Scientist: The target is an Asp23/Gls24 family envelope stress response protein from Caldisericum exile. The site spans several strands, with a neighbouring helix and loops.

The target sequence is: MSKIILTIDALSSIIENVVLNIEGVKGLYGKSPVKCVFEDSIINVEVNVVARFDYDLRNLGNLIAETVKLEVENITPFKVSEIIVIFGDISYES

The starting binder, a nanobody, is: DVQLVESGGGLVQPGGSLRLSCAASGRTSSIRAMGWFRQAPGKAREFVVAITRFGNTNDAVSLEGRFTISRDNAKNTVYLQINSLRPEDTAVYYCASSVGRIIPRLSDPDNYDYWGQGTLVTVSS

The predicted pose of the binder on its target:
């Protein structure tokens, strides 16, 4: 059975795509909007996004965190310990 | 709980530079972001710059990149480098930390849970 190797860069790209498909997320913020840190079979994630202005950021942040956790734990054998969600900007375009 | 202590304030000449320090102690492992704010007399507290636990930075566009945050994880300390100082930079500078996993806006002081006492920067004419 072949072992599939998932790089941190590949995981970050998957997370970017997952987050961009969440309603209320208008984009990613900054040059490194997703940071993944792997240690002792545990993954920690930080995402920095642009939210649509008419969304409750606490609720959207929880949705982003839950969605990222489910996707990462679905595609890897590892657990996600911490997800930090930062809203770097707000988009006022509907 | 988290305690923050600022240092490095003082009197400086216009065009000069200054580096402020903020040493964190207590439950520092709970910190997810640290930021610098400032408050000039008679004005509201203003966002300057912040750094997240994993190194993302966000700075106020109006400050034109003259303010740079850095962090020494071994010392639980963040620094604010202030360049090309102007008289309008005269203010009390505050360090703040957030322990929240959801940070709705790094520039909003209501998202920061612990604050330092402040350090005064005076830019002479």
């Amino acid at each position: 059975m072949s072992k599939i190797i998932l790089t941190i860069d590949a995981l970050s790209s998957i997370i970017e795509n997952v987050v961009l498909n969440i309603e209320g997320v208008k984009g990613l913020y900054g040059k490194s909007p997703v940071k993944c840190v792997f240690e002792d079979s545990i993954i920690n994630v930080e995402v920095n996004v642009v939210a649509r202005f008419d969304y409750d950021l606490r609720n959207l942040g929880n949705l982003i965190a839950e969605t990222v956790k489910l996707e990462v734990e679905n595609i890897t054998p590892f657990k996600v310990s911490e997800i930090i969600v930062i809203f770097g900007d707000i988009s006022y375009e509907s | 709980d988290v305690q923050l202590v600022e240092s490095g304030g003082g009197l400086v000449q216009p065009g000069g530079s200054l580096r402020l320090s903020c040493a964190a102690s207590g439950r520092t492992s709970s910190i997810r972001a640290m930021g610098w704010f400032r408050q000039a007399p008679g004005k509201a507290r203003e966002f300057v710059v912040a750094i997240t636990r994993f190194g993302n930075t966000n700075d106020a566009v109006s400050l034109e990149g003259r303010f740079t945050i850095s962090r020494d994880n071994a010392k639980n300390t963040v620094y604010l480098q202030i360049n090309s100082l102007r008289p309008e930079d005269t203010a009390v500078y505050y360090c703040a930390s957030s322990v929240g996993r959801i940070i709705p806006r790094l520039s909003d002081p209501d998202n920061y849970d612990y604050w330092g006492q402040g350090t005064l920067v005076t830019v002479s004419s």

Colleague: Numbering runs sequentially along each chain, not by an antibody scheme. All structures and binding effects here are inferred by computation rather than observed.

Scientist: Is the binder predicted to hold the target more tightly with P104I, in CDR3?

Colleague: Yes, far more tightly in the prediction, and this becomes the working design. Pro104 touches target Leu57 and Arg58, while isoleucine keeps only Leu57. Binder Ile103 replaces Leu106 against target Ile86, and binder Arg105 gains a backbone hydrogen bond with target Phe87. Removing proline may free the loop to pair further along that strand.

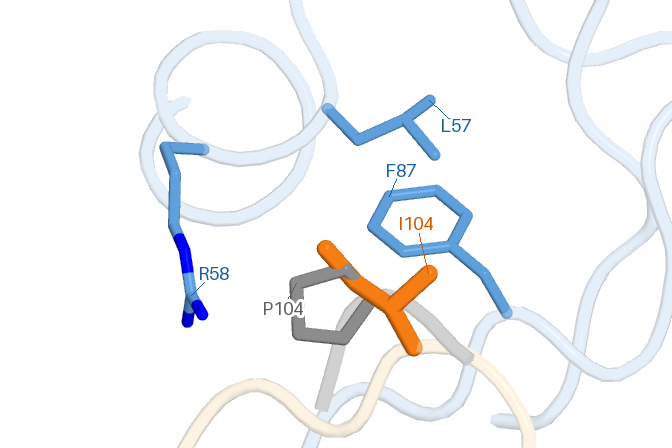
P104I near target Leu57, Arg58 and Phe87, with the old side chain gray, the new one orange and target residues blue. The close-ups each come from a single predicted structure, whose polar contacts are dashed; a bond that most other predictions lack is treated as absent in the text.

Scientist: What do I104E and R105I do to affinity?

Colleague: They lower predicted affinity sharply. The pose shifts: Glu104 pairs with the backbone of target Val85 and Phe87, and Ile105 takes over target Leu57. The loop may slide to keep a charge off that hydrophobic spot.

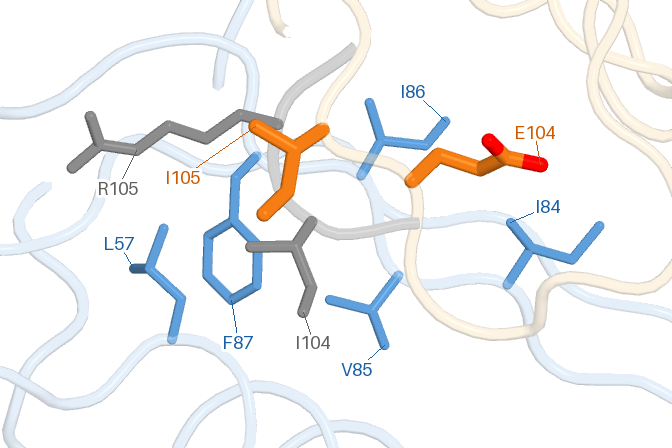
I104E and R105I near target Leu57, Val85 and Phe87, with the old binder laid onto the new pose.

Scientist: Does I103F with R105I disrupt association?

Colleague: Yes, modelled association is severely disrupted. Both original residues bond to the target strand through their backbones, but the variant has no reliable pose, so contacts cannot explain the loss.

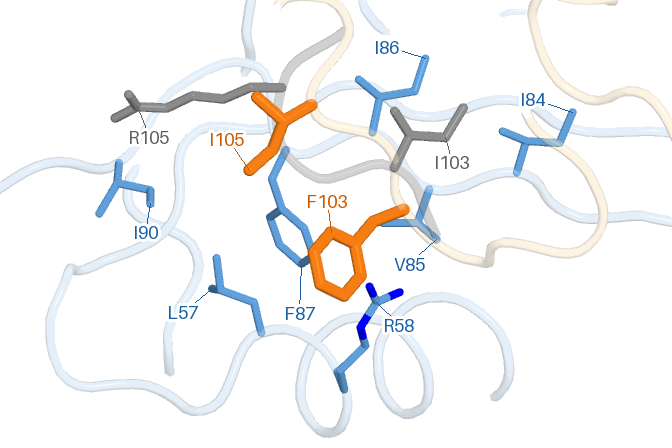
I103F and R105I laid onto the earlier pose, near target Val85, Ile86 and Phe87.

Scientist: Tell me whether R53L with N56D, in CDR2, hurts or helps.

Colleague: It hurts predicted binding. Leu53 rests on target Ile84 but forfeits arginine's salt bridge to target Glu82. Asp56 forms a salt bridge with target Lys35, yet puts a negative charge beside target Glu46, where asparagine makes a hydrogen bond. Either substitution could be responsible.

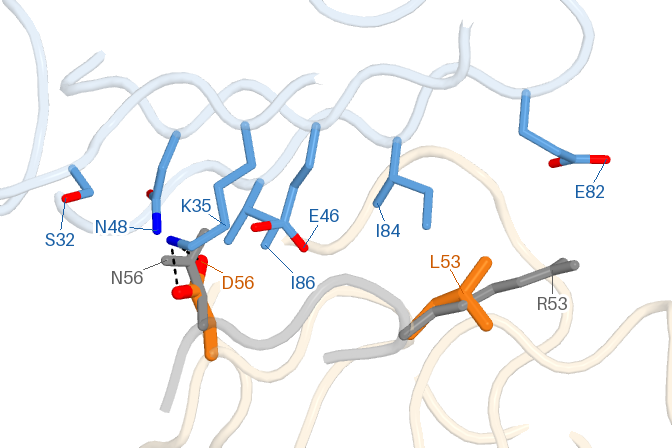
R53L and N56D near target Lys35, Glu46, Glu82 and Ile84.

Scientist: Is R32Y, in CDR1, an improvement?

Colleague: No, a large predicted regression. Tyrosine keeps arginine's contact with target Ile84 but loses the salt bridge to target Glu82, suggesting that the charge matters.

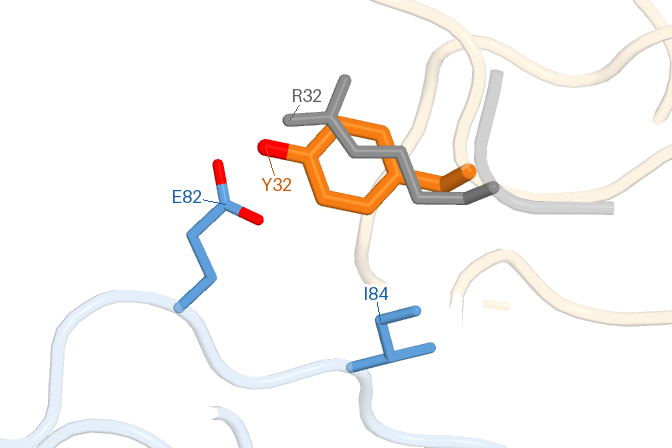
R32Y beside target Glu82 and Ile84.

Scientist: Is binding expected to be tighter with F54L and I104Y?

Colleague: No, it is expected to be much weaker. In CDR2, Leu54 gains target Lys35 and Val45 but loses the ring's contact with target Ile84. Tyr104 keeps target Leu57 and adds Phe87. These contacts don't reveal which substitution is costly.

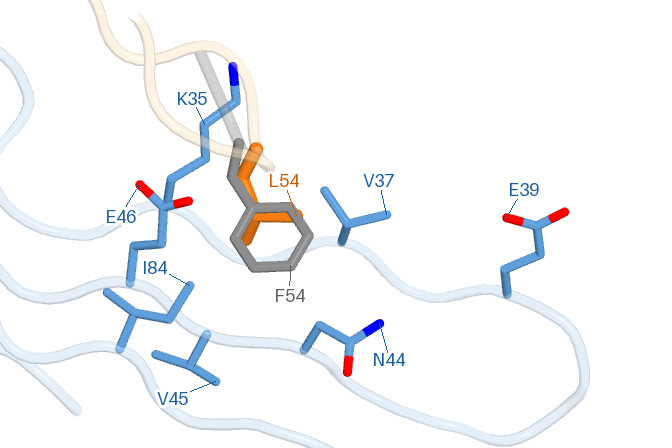
F54L among target Lys35, Val37, Asn44, Glu46 and Ile84.

Scientist: What does R105V do to affinity?

Colleague: It lowers computed affinity. Valine lies against target Phe87 without arginine's backbone hydrogen bond, and the pose shifts, taking binder Phe54 off target Ile84. The side chain apparently influences how the backbone lines up.

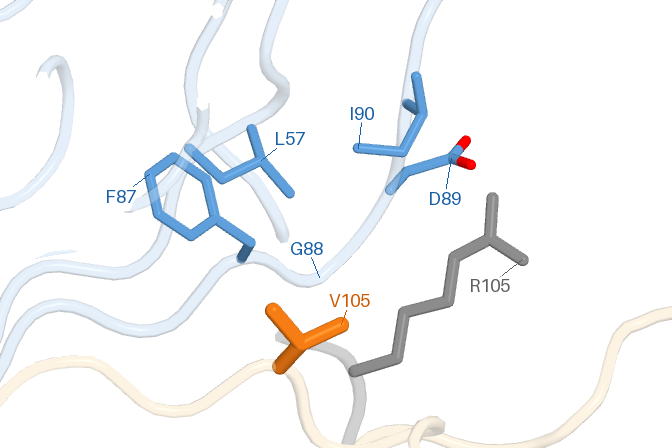
R105V near target Leu57, Phe87 and Asp89.

Scientist: Does R53L alone disrupt association?

Colleague: Yes, predicted association suffers. Leucine again trades the salt bridge with target Glu82 for contact with Ile84, which seems a poor exchange even without N56D.

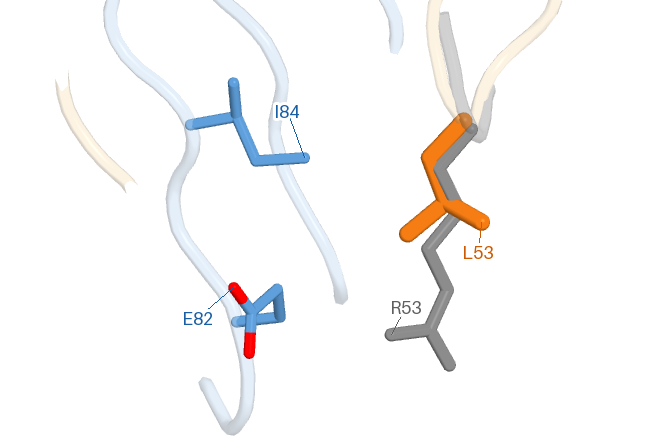
R53L beside target Glu82 and Ile84.

Scientist: Does F54Y with I103L hurt or help?

Colleague: It helps predicted binding, and both join P104I in the working design. Tyr54 keeps the ring's contacts with target Val37, Asn44, Glu46 and Ile84, adding a hydrogen bond to Glu82 and a backbone one to Glu46. Leu103, like isoleucine, pairs with target Val85 and Phe87 and touches Ile86, which binder Asn56 now reaches too. The new hydroxyl is a plausible cause, but neither substitution appears alone.

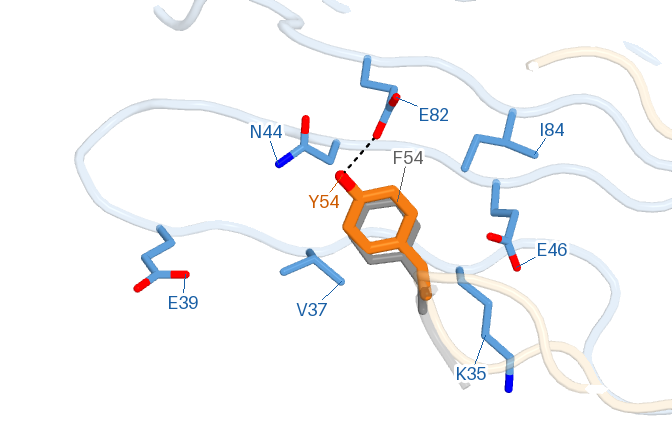
F54Y among target Val37, Asn44, Glu46, Glu82 and Ile84.

Scientist: Is Y54R with L103I an improvement?

Colleague: No, a large computed regression. Arg54 forms a salt bridge with target Glu82 but leaves Val37 and Ile84. The restored Ile103 makes the same contacts as leucine, so losing the ring is the likelier cause.

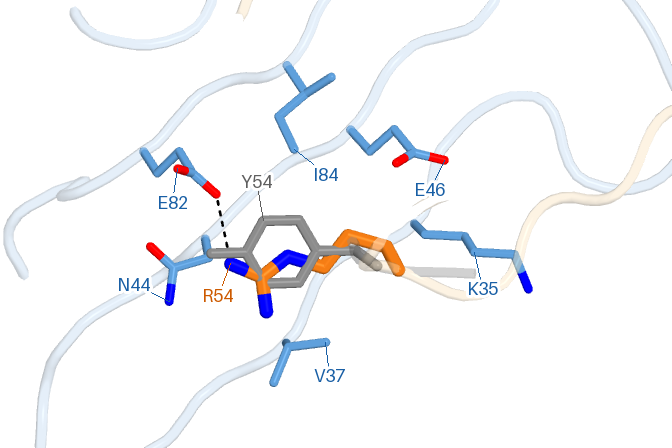
Y54R among target Lys35, Val37, Glu82 and Ile84.

Scientist: Do R32L and R105G give tighter predicted binding?

Colleague: No, it is predicted to be far weaker. Leu32 loses the salt bridge and only grazes target Glu82 and Ile84. Gly105 bonds to the backbone of target Val85 instead of Phe87, perhaps because flexible glycine lets the loop slip.

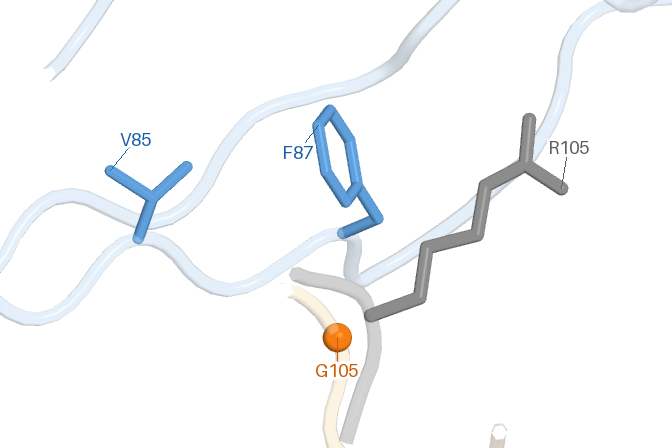
R105G near target Val85 and Phe87, with the old binder laid onto the new pose.

Scientist: How do R53K and I104V affect affinity?

Colleague: Predicted affinity holds about steady, and the working design stays as it is. Lys53 preserves the salt bridge to target Glu82, and Val104 still meets target Leu57. Keeping the same chemistry seems sufficient here.

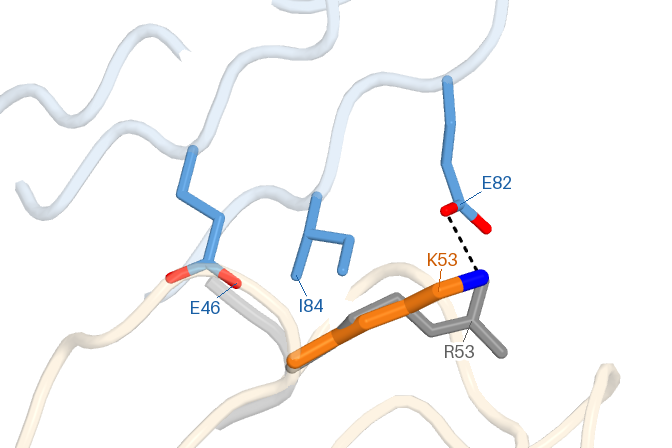
R53K near target Glu46, Glu82 and Ile84.

Scientist: Does Y54D with L103Y disrupt association?

Colleague: Yes, severely in the prediction, with no dependable pose to interpret. Aspartate would replace a well-packed ring with a negative charge near target Glu46 and Glu82, and Tyr103 might crowd the strand pairing, but both ideas are conjecture.

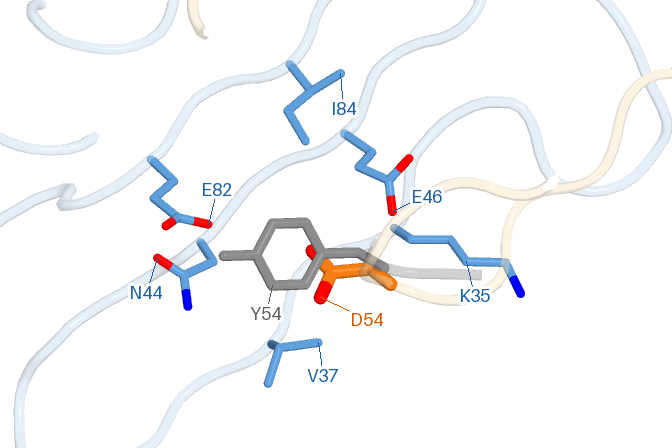
Y54D near target Val37, Glu46, Glu82 and Ile84.

Scientist: Tell me whether I102M, in CDR3, hurts or helps.

Colleague: It hurts modelled binding greatly. Ile102 nestles between target Phe87 and the target helix at Arg58, Gly61 and Asn62, whereas methionine merely brushes target Val85. A compact, branched shape probably fits better than a long, flexible one.

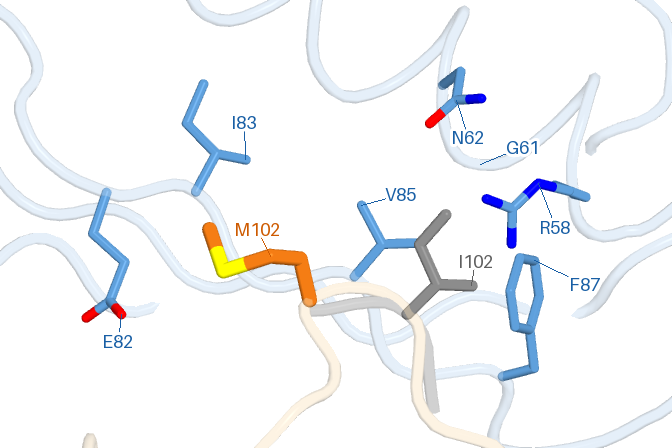
I102M among target Arg58, Gly61, Asn62, Val85 and Phe87.

Scientist: Is T52K with R105Y an improvement?

Colleague: No, a large predicted regression. Thr52, in CDR2, hydrogen-bonds to target Glu46 and touches Ile86, while binder Arg105 pairs with target Phe87. The variant cannot be placed with confidence, so the cause remains open.

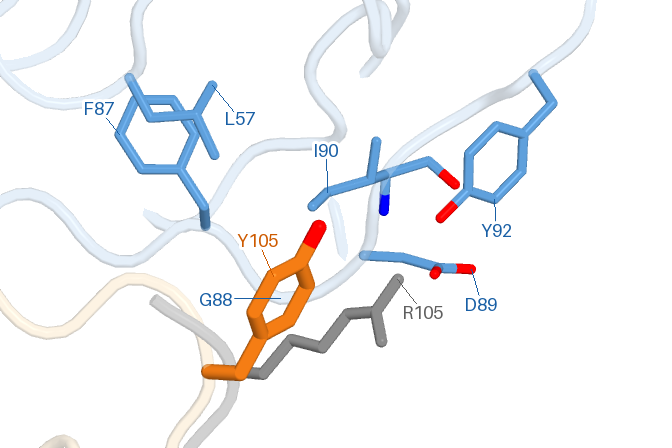
R105Y laid onto the earlier pose, near target Phe87, Asp89 and Tyr92.

Scientist: Is the design with G55E and I102H expected to bind more tightly?

Colleague: No, computed binding is much weaker. In CDR2, Glu55 hardly reaches target Lys35 and Glu46, just like glycine. His102 hydrogen-bonds to target Asn62 but loses isoleucine's contacts with target Arg58 and Phe87. That lost fit may matter, though Glu55 could contribute.

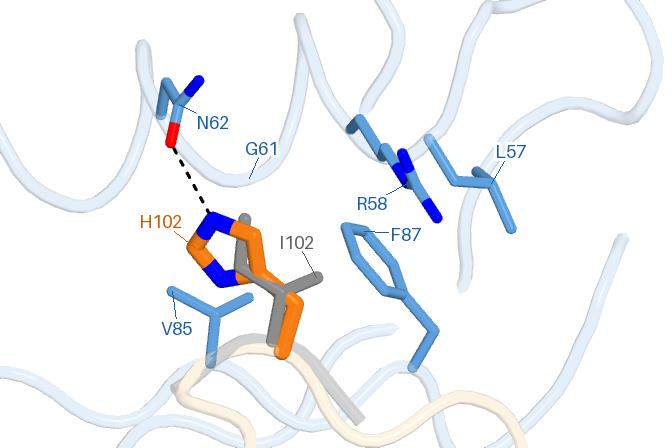
I102H among target Arg58, Gly61, Asn62 and Phe87.

Scientist: What does R32W do to affinity?

Colleague: It lowers predicted affinity steeply. Tryptophan lies against target Glu82 and Ile84 without arginine's salt bridge. Binder Arg53 also loses target Ile84, and binder Tyr54 its backbone bond to target Glu46. Bulk seems unable to replace charge.

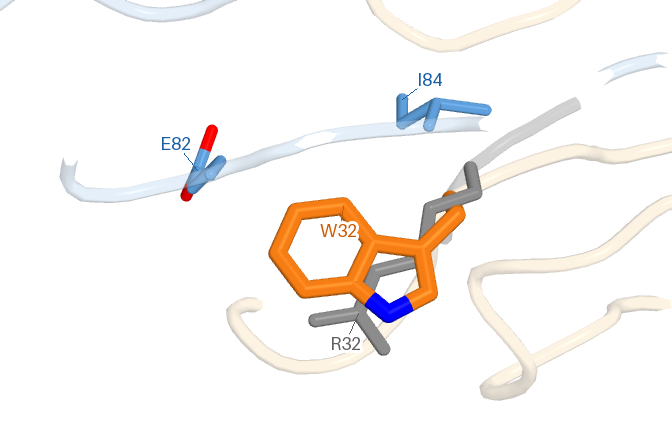
R32W beside target Glu82 and Ile84.

Scientist: Which design comes out best overall?

Colleague: The one carrying F54Y, I103L and P104I. It is predicted to bind far better than the start, with a confidently modelled interface.

Its sequence is: DVQLVESGGGLVQPGGSLRLSCAASGRTSSIRAMGWFRQAPGKAREFVVAITRYGNTNDAVSLEGRFTISRDNAKNTVYLQINSLRPEDTAVYYCASSVGRILIRLSDPDNYDYWGQGTLVTVSS

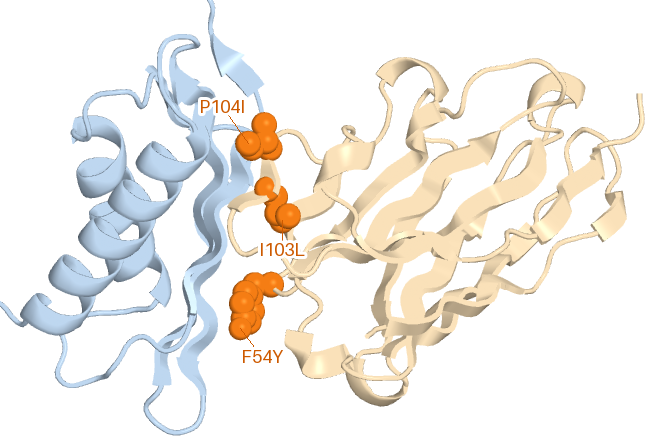
The final complex, with the target pale blue, the binder pale orange and the side chains from F54Y, I103L and P104I as orange spheres.

Scientist: So what does this target want from a binder?

Colleague: The predictions favor a CDR3 whose backbone, at Arg101, Leu103 and Arg105, pairs with target Val85 and Phe87. Aliphatic side chains support it: binder Ile102 against the helix, leucine or isoleucine at 103 on target Ile86, and isoleucine or probably valine at 104 on target Leu57.

In the other loops, they favor positive charges facing target Glu82, from binder Arg32 and arginine or probably lysine at 53. Binder position 54 suits an aromatic ring over target Val37 and Ile84, with tyrosine in the best design, while binder Thr52 and Asn56 offer neutral hydrogen-bonding partners to target Glu46.

In the binder, the predictions argue against trading either charge for hydrophobic bulk, replacing Ile102 or Arg105, or keeping proline at 104. Acids at 54, 56 or 104 and aromatics at 103 or 104 also look unfavorable, though that evidence comes only from paired substitutions.